Designing a minibinder against a DUF4255 domain-containing protein

A tyrosine sits on one strand of our target, a DUF4255 domain-containing protein from Actinomycetes, near a helix that bears both acidic and basic side chains. Facing this surface is a three-helix binder of 68 residues. All structures and outcomes here are computed, and none has been checked by experiment.

The target sequence is: MIDDVTSTLKDVIENRSGFPAGWVEVTSLDSGTNLTVGKLHICLYAVEEHGHVRNAPLVSTPAGYERPPLGLVLSYVMTYTGEHLECQKRLARVAQVFHSTPRLGAADIDPALQPRIQQLTVRLLSPTPEERTGLWTAYGRDFRLSLYYGVETVPLPLLESAGIDRVREHRITYGEVRG

The starting binder is: DDEERRRRLAREIAEEVREIADELGEPEFEEAFDEFEEAADEFGDINHPEVLRRLNEFLALWNRRRSQ

Predicted starting complex, target first:
Amino acid sequence: MIDDVTSTLKDVIENRSGFPAGWVEVTSLDSGTNLTVGKLHICLYAVEEHGHVRNAPLVSTPAGYERPPLGLVLSYVMTYTGEHLECQKRLARVAQVFHSTPRLGAADIDPALQPRIQQLTVRLLSPTPEERTGLWTAYGRDFRLSLYYGVETVPLPLLESAGIDRVREHRITYGEVRG
Amino acid sequence: DDEERRRRLAREIAEEVREIADELGEPEFEEAFDEFEEAADEFGDINHPEVLRRLNEFLALWNRRRSQ
């Protein structure tokens, strides 16, 4: 799930930015990592559980009882390595992409997510100066001009199998999950 | 209570990442997962800097492979 969310963000930026593909990289911003120049670097810096889905009951499926999909809030930092004005230009383009498309649906989402996740909601975050300083200190890097995005996963209810199970006596009973 | 919740989340994320590594079945991904899992088990918090660093190293490796 996290890998597919990260890949979806990369693909959306590359497909909608108007720049040639290949300028977005998924990286660790730890100071031990060499950052390729001329790339937008995307790094996950927080993972939180979405409060309203973490206590959801097990879901009955044709394969048996399964846990509901994880409802996550993923926080990403995005920074561009290049000349100062190009950094501003590239980050402004990322901001324009997500301002125009704050909700990513089936057409944007990696197909591997779609059985579980119906939508991603992308929000520009405003971390405090203290939070930003703490983050870059933890990486062991000098502060960089960056964007901070929160990505919320919206789980897909397991409604699709309801009709099939009504006609089959050997099938496991399924349930409905409300998101 | 909060510690138990953090450990559960770290374990659930590790299970998902393990499935990715197992599906690929390559030594490079298995090694990267093992390092991530060890940190997740030691710290019990997905948001610990060392756990996130290992997770981001795995995600970077996955993304490069996916692009090939």

Each mutant is made from the working design, the best so far, and compared with it. Edited positions always belong to the binder.

1. Take R to L at position 66, in the third helix, where the arginine lies against target S7 and forms salt bridges with D11 and D110. Does this mutant still hold onto the target as well as before? No, it is predicted to hold on far less well. No reliable bound arrangement emerges, probably because leucine offers the aspartates no positive charge.

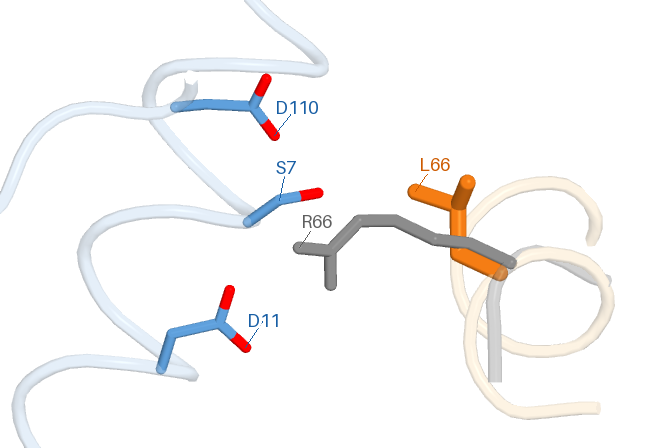
R to L at position 66, overlaid on the earlier pose near target S7, D11 and D110, with the old side chain gray, the new one orange and target residues blue. Dashes in these pictures mark polar contacts in a single prediction; only those that persist from model to model count as bonds in the text.

2. Binder L52, also in the third helix, rests on that strand tyrosine, target Y45. Is the mutant with L to E at position 52 predicted to be the better binder? No, it is predicted to be far worse, and its placement becomes uncertain. A charged carboxylate is likely a poor substitute for a hydrophobic side chain against this ring.

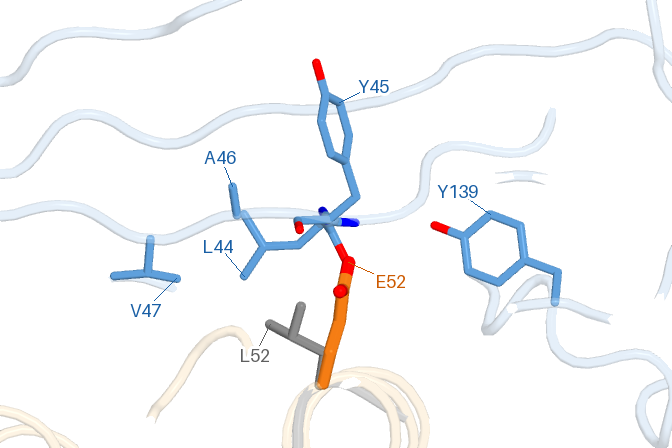
L to E at position 52, overlaid on the earlier pose beside target Y45.

3. Binder N56, in the third helix, touches target S28, C43 and L44 and hydrogen-bonds to the L44 backbone. If I introduce N to R at position 56, does binding go down? Yes, predicted binding drops steeply. Yet the arginine keeps those contacts, reaches target Y139 and pairs with D30, while binder I13 and L55 pick up target L72 and L44, respectively. The contacts do not explain the loss.

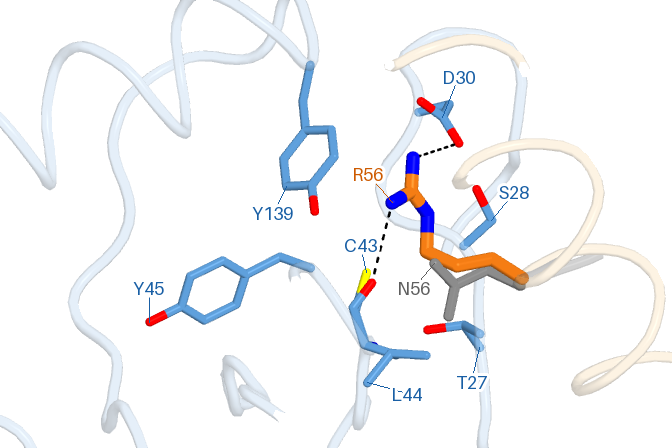
N to R at position 56, among target S28, D30, C43, L44 and Y139.

4. Consider L to V at position 9, E to D at position 15 and L to I at position 59. In the first helix, L9 meets target E48 and E15 has no lasting partner; in the third, L59 covers target I2 and D3. Would these edits impair recognition? Yes, severely, according to the prediction. Binder V9 shifts to target E49, D15 stays free, and I59 trades target I2 for T6. Binder I20 also leaves D3, and binder R8 nears the like-charged target R67. Poorer hydrophobic fit is plausible, but no single edit can be blamed.

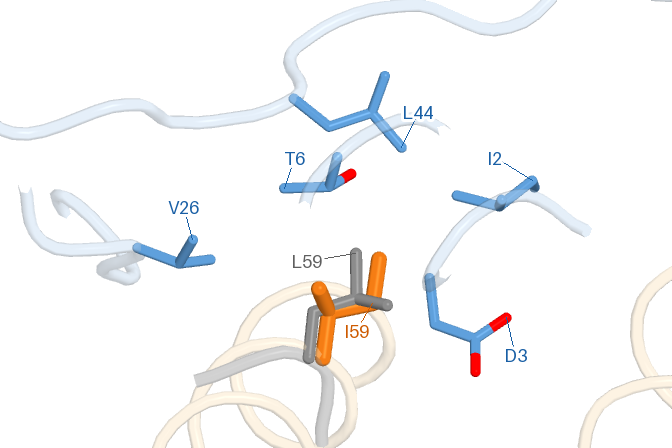
L to I at position 59, with target I2, D3, T6, V26 and L44.

5. Binder E38, in the second helix, makes no steady contact with the target. Is E to A at position 38 worth it? Not for binding, as little change is expected. The alanine finds no partner either, presumably because it lies away from the interface, so E38 stays.

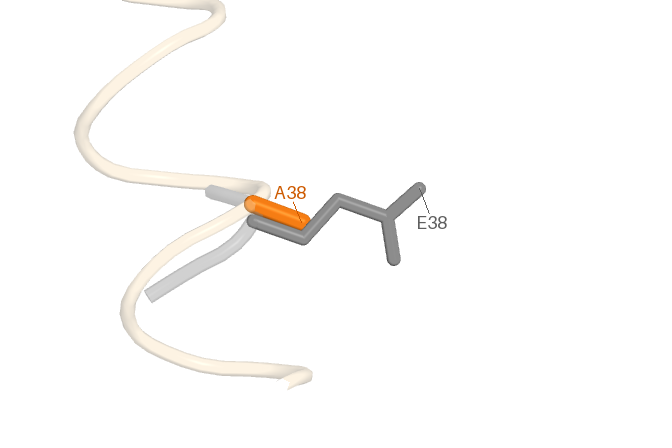
E to A at position 38, with no target residue close enough to draw.

6. Now combine N to L at position 56, A to K at position 60 and N to D at position 63, all in the third helix. N56 bonds to the target's L44 backbone, A60 grazes target V26 and T27, and N63 touches target K10 and V26. Does the mutant hold on as well as before? No, its predicted hold is far weaker, with no dependable docking. A lost hydrogen bond or new charges beside target V26 could each contribute.

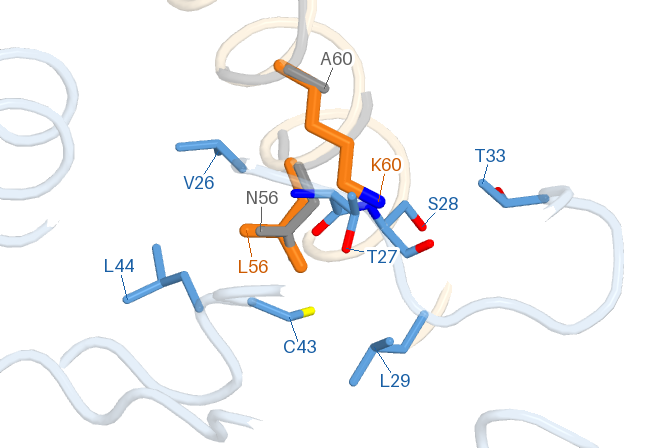
N to L at position 56 and A to K at position 60, overlaid on the earlier pose near target V26, T27, C43 and L44.

7. Binder R5, in the first helix, sits near another positive residue, target R54. Does R to K at position 5 make a better binder? No, the two are predicted to be comparable. The lysine has no steady contact, which suggests that the nearby like charge costs little. R5 remains.

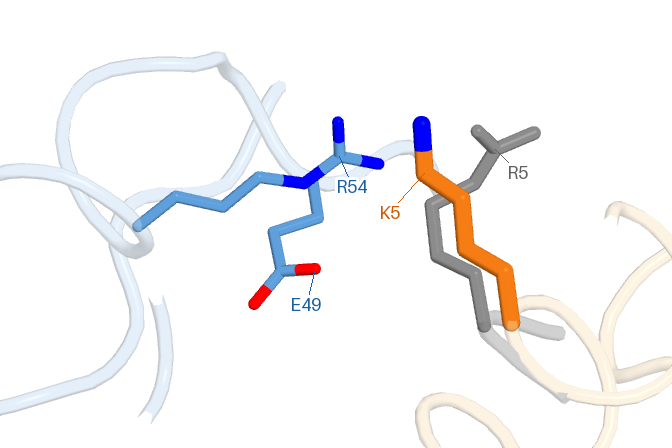
R to K at position 5, near target E49 and R54.

8. Binder I20, in the first helix, leans on target D3. If I introduce I to N at position 20, does binding go down? No, it is predicted to hold steady. The asparagine still meets D3, and binder N63 gains a hydrogen bond to target S7. This position apparently does not need a large hydrophobic group, but the edit is not kept.

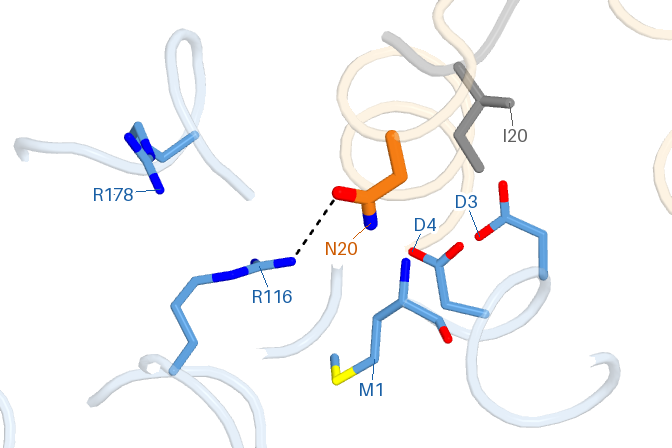
I to N at position 20, with the old binder overlaid on the new pose near target M1, D3 and D4.

9. Take R to Y at position 8, N to M at position 47 and N to F at position 56. R8 has no regular partner, while N47, in a loop, and N56 hydrogen-bond to the backbone of target V47 and L44, respectively. Would recognition suffer? Yes, greatly, in a prediction that cannot settle on a bound position. Losing polar side chains along the target's strand is a likely cause, though the edits are not separated.

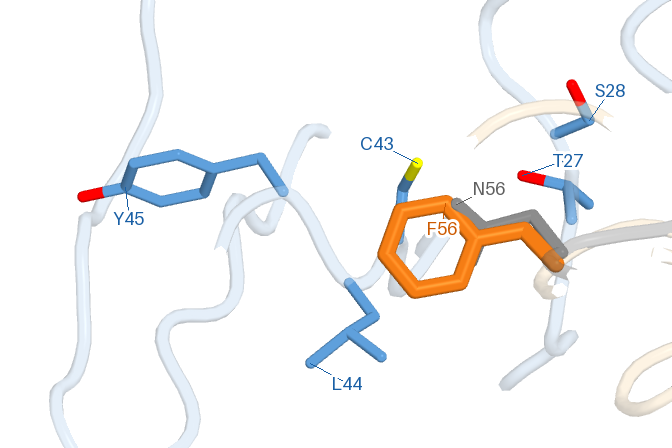
N to F at position 56, overlaid on the earlier pose near target S28, C43 and L44.

10. Return to the leucine resting on target Y45. Is L to D at position 52 worth it? Probably not; binding is predicted to fall sharply, and the complex is again poorly defined. Both acidic replacements fare badly on their own, suggesting that this spot wants a nonpolar partner.

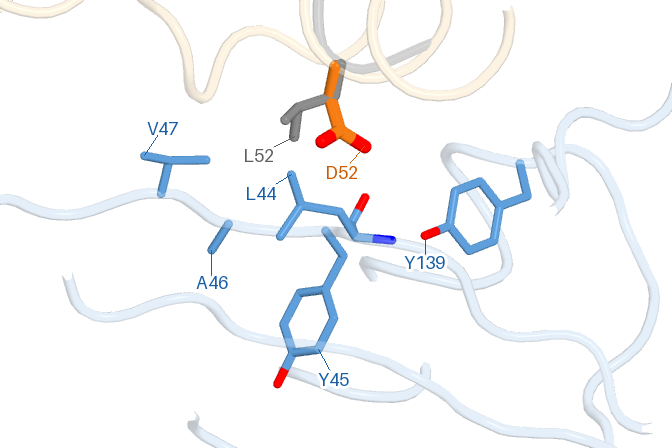
L to D at position 52, overlaid on the earlier pose beside target Y45.

11. Try E to V at position 16, L to M at position 55 and L to F at position 59. E16, in the first helix, bonds to the target's M1 backbone and pairs with R116; in the third, L55 brushes target L44 and L59 covers I2 and D3. Does the mutant hold on as well? No, it is predicted to be much weaker and has no trustworthy placement. Valine cannot make the glutamate's polar links, and phenylalanine may crowd its site, but their shares are unknown.

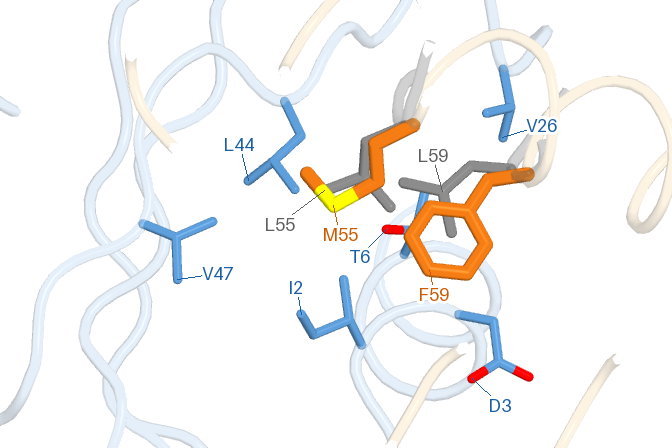
L to F at position 59 and L to M at position 55, near target I2, D3 and L44.

12. Next come L to F at position 9, I to A at position 20 and R to K at position 66. L9 touches target E48, I20 touches D3, and R66 meets S7, D11 and D110. Is this the better binder? Yes, it is predicted to be better and becomes the working design. Binder F9 spreads across target V47, E48, E49 and L72, while A20 only skims D3 and K66 shows no steady contact here. Binder I13 also gains target L72, and L59 gains L44. Broader hydrophobic burial may be the reason, although no edit earns the credit alone.

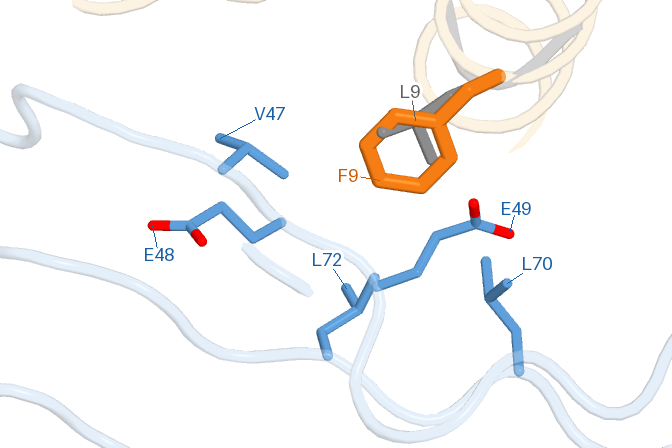
L to F at position 9, with target V47, E48, E49, L70 and L72.

13. Binder L52 still lies against target Y45. If I introduce L to I at position 52, does binding go down? Yes, predicted binding drops. The isoleucine keeps Y45, and binder R53 even adds a salt bridge to target D30 and a hydrogen bond to the A138 backbone. The contacts give no clear cause; perhaps leucine's shape matters as well as its hydrophobicity.

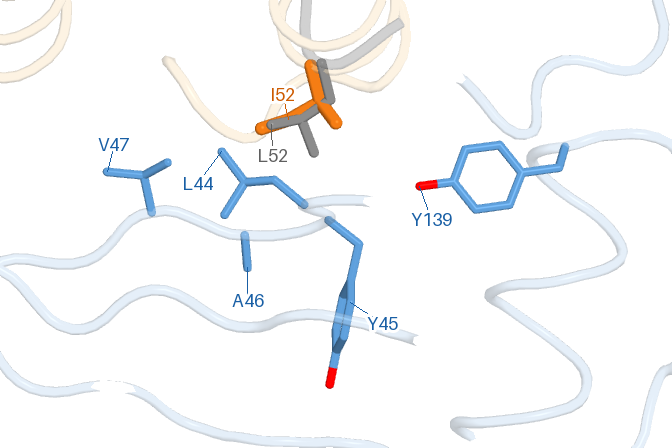
L to I at position 52, beside target L44, Y45 and A46.

14. In the working design, binder N63 hydrogen-bonds to target S7 and touches K10 and V26. Would N to V at position 63 impair recognition? No, recognition is predicted to improve, and the edit is carried forward. The valine nestles among target T6, S7, K10 and V26, and binder A60 settles against V26. A compact nonpolar fit here seems to be worth more than the hydrogen bond.

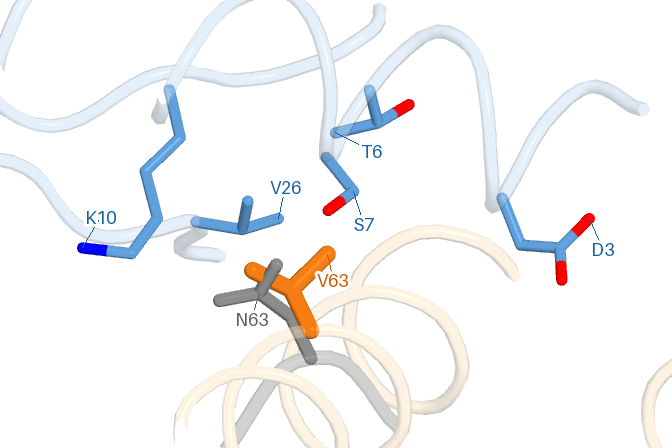
N to V at position 63, among target T6, S7, K10 and V26.

15. Consider R to A at position 8, E to L at position 12 and S to N at position 67. R8 is unengaged, E12 in the first helix sits near the like-charged target E49, and S67 in the third grazes target K10. Are they worth it? Not for binding; no real change is expected, and none is kept. Binder A8 stays free, L12 reaches target L70, and N67 brushes K10 and D11. Binder L59 loses target L44 and V63 loses T6, so gains and losses may cancel.

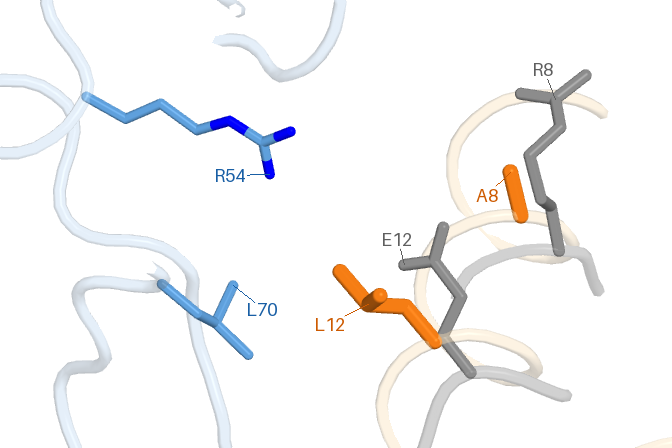
E to L at position 12 and R to A at position 8, near target R54 and L70.

16. Now take E to L at position 12 alone, removing the acid near target E49. Does this mutant hold on as well as before? Yes, just as well, by prediction. The leucine again reaches target L70, this time with no losses elsewhere, so neither that contact nor the charge repulsion seems to matter much. E12 stays.

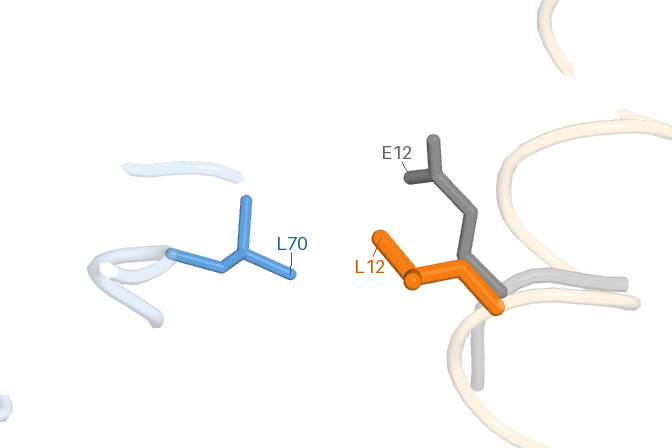
E to L at position 12, beside target L70.

17. Combine F to N at position 9 with two third-helix edits, P to F at position 49 and S to D at position 67. F9 spans target V47, E48, E49 and L72, P49 has no steady partner, and S67 skims target K10. Is this the better binder? No, it is predicted to be far worse, with no credible bound pose. Losing the aromatic ring is a reasonable suspect, though the other edits may contribute.

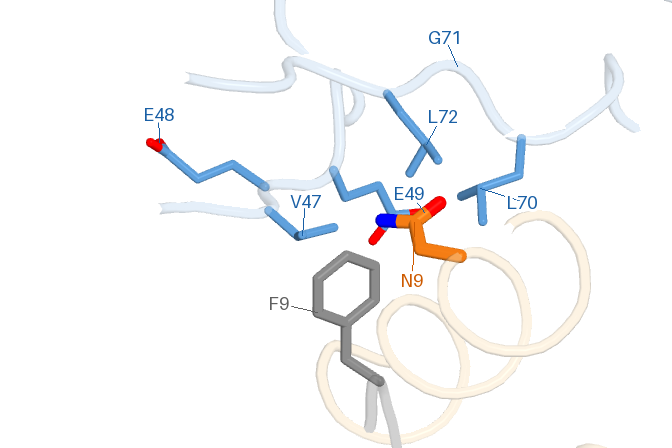
F to N at position 9, overlaid on the earlier pose near target V47, E48, E49 and L72.

18. Take N to S at position 47, L to F at position 59 and A to G at position 60. N47 bonds to the target's V47 backbone, L59 contacts target I2, D3 and L44, and A60 rests on target V26. Does binding go down? Yes, the predicted drop is large. Binder S47 keeps the backbone bond, but F59 loses target L44 and G60 hardly reaches V26. Binder L55 also leaves L44, and V63 leaves T6. The third helix probably sits less snugly, and glycine may destabilize it, but the edits cannot be disentangled.

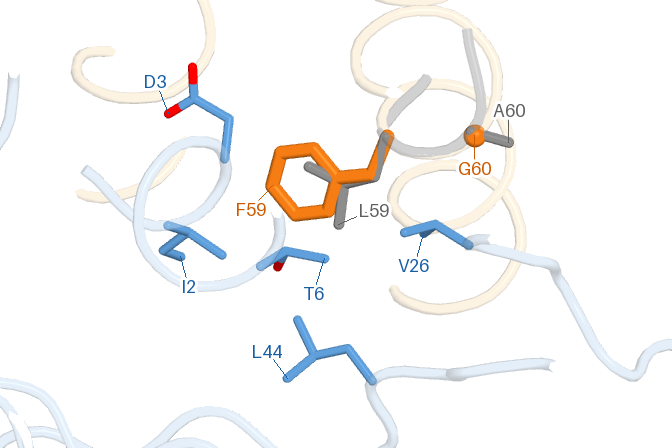
L to F at position 59 and A to G at position 60, near target I2, D3, V26 and L44.

The best design overall is mutant 14, carrying F9, A20, V63 and K66. It is predicted to bind far better than the start, with a confidently modelled interface.

Its sequence is: DDEERRRRFAREIAEEVREAADELGEPEFEEAFDEFEEAADEFGDINHPEVLRRLNEFLALWVRRKSQ

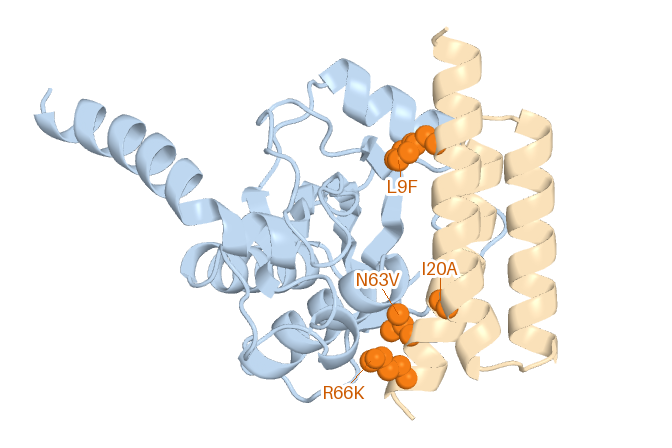
The final complex, with the target pale blue, the binder pale orange and side chains that differ from the start as orange spheres.

So what does this target want? The predictions favor well-fitted nonpolar side chains on the binder: leucine at 52 against target Y45, and valine at 63 among target T6, S7, K10 and V26. They also favor asparagine at 56, bonded to the target's L44 backbone, and a positive charge at 66, where the final lysine pairs with target D4 and D110.

With less certainty, since these positions change only in groups, they favor phenylalanine at 9 over target V47 and L72, leucine at 59 by target I2 and L44, and alanine at 60 against target V26. The same holds for glutamate at 16, paired with target R116, and a hydrogen-bonding side chain at 47, facing the target's V47 backbone.

Binder positions 5, 12, 20 and 38 tolerate the replacements tried. The predictions argue against acids or isoleucine at 52, arginine at 56 and leucine at 66, and more tentatively against hydrophobic residues at 56 or reshaping the leucine at 59. On this surface, added contacts alone do not guarantee better predicted binding.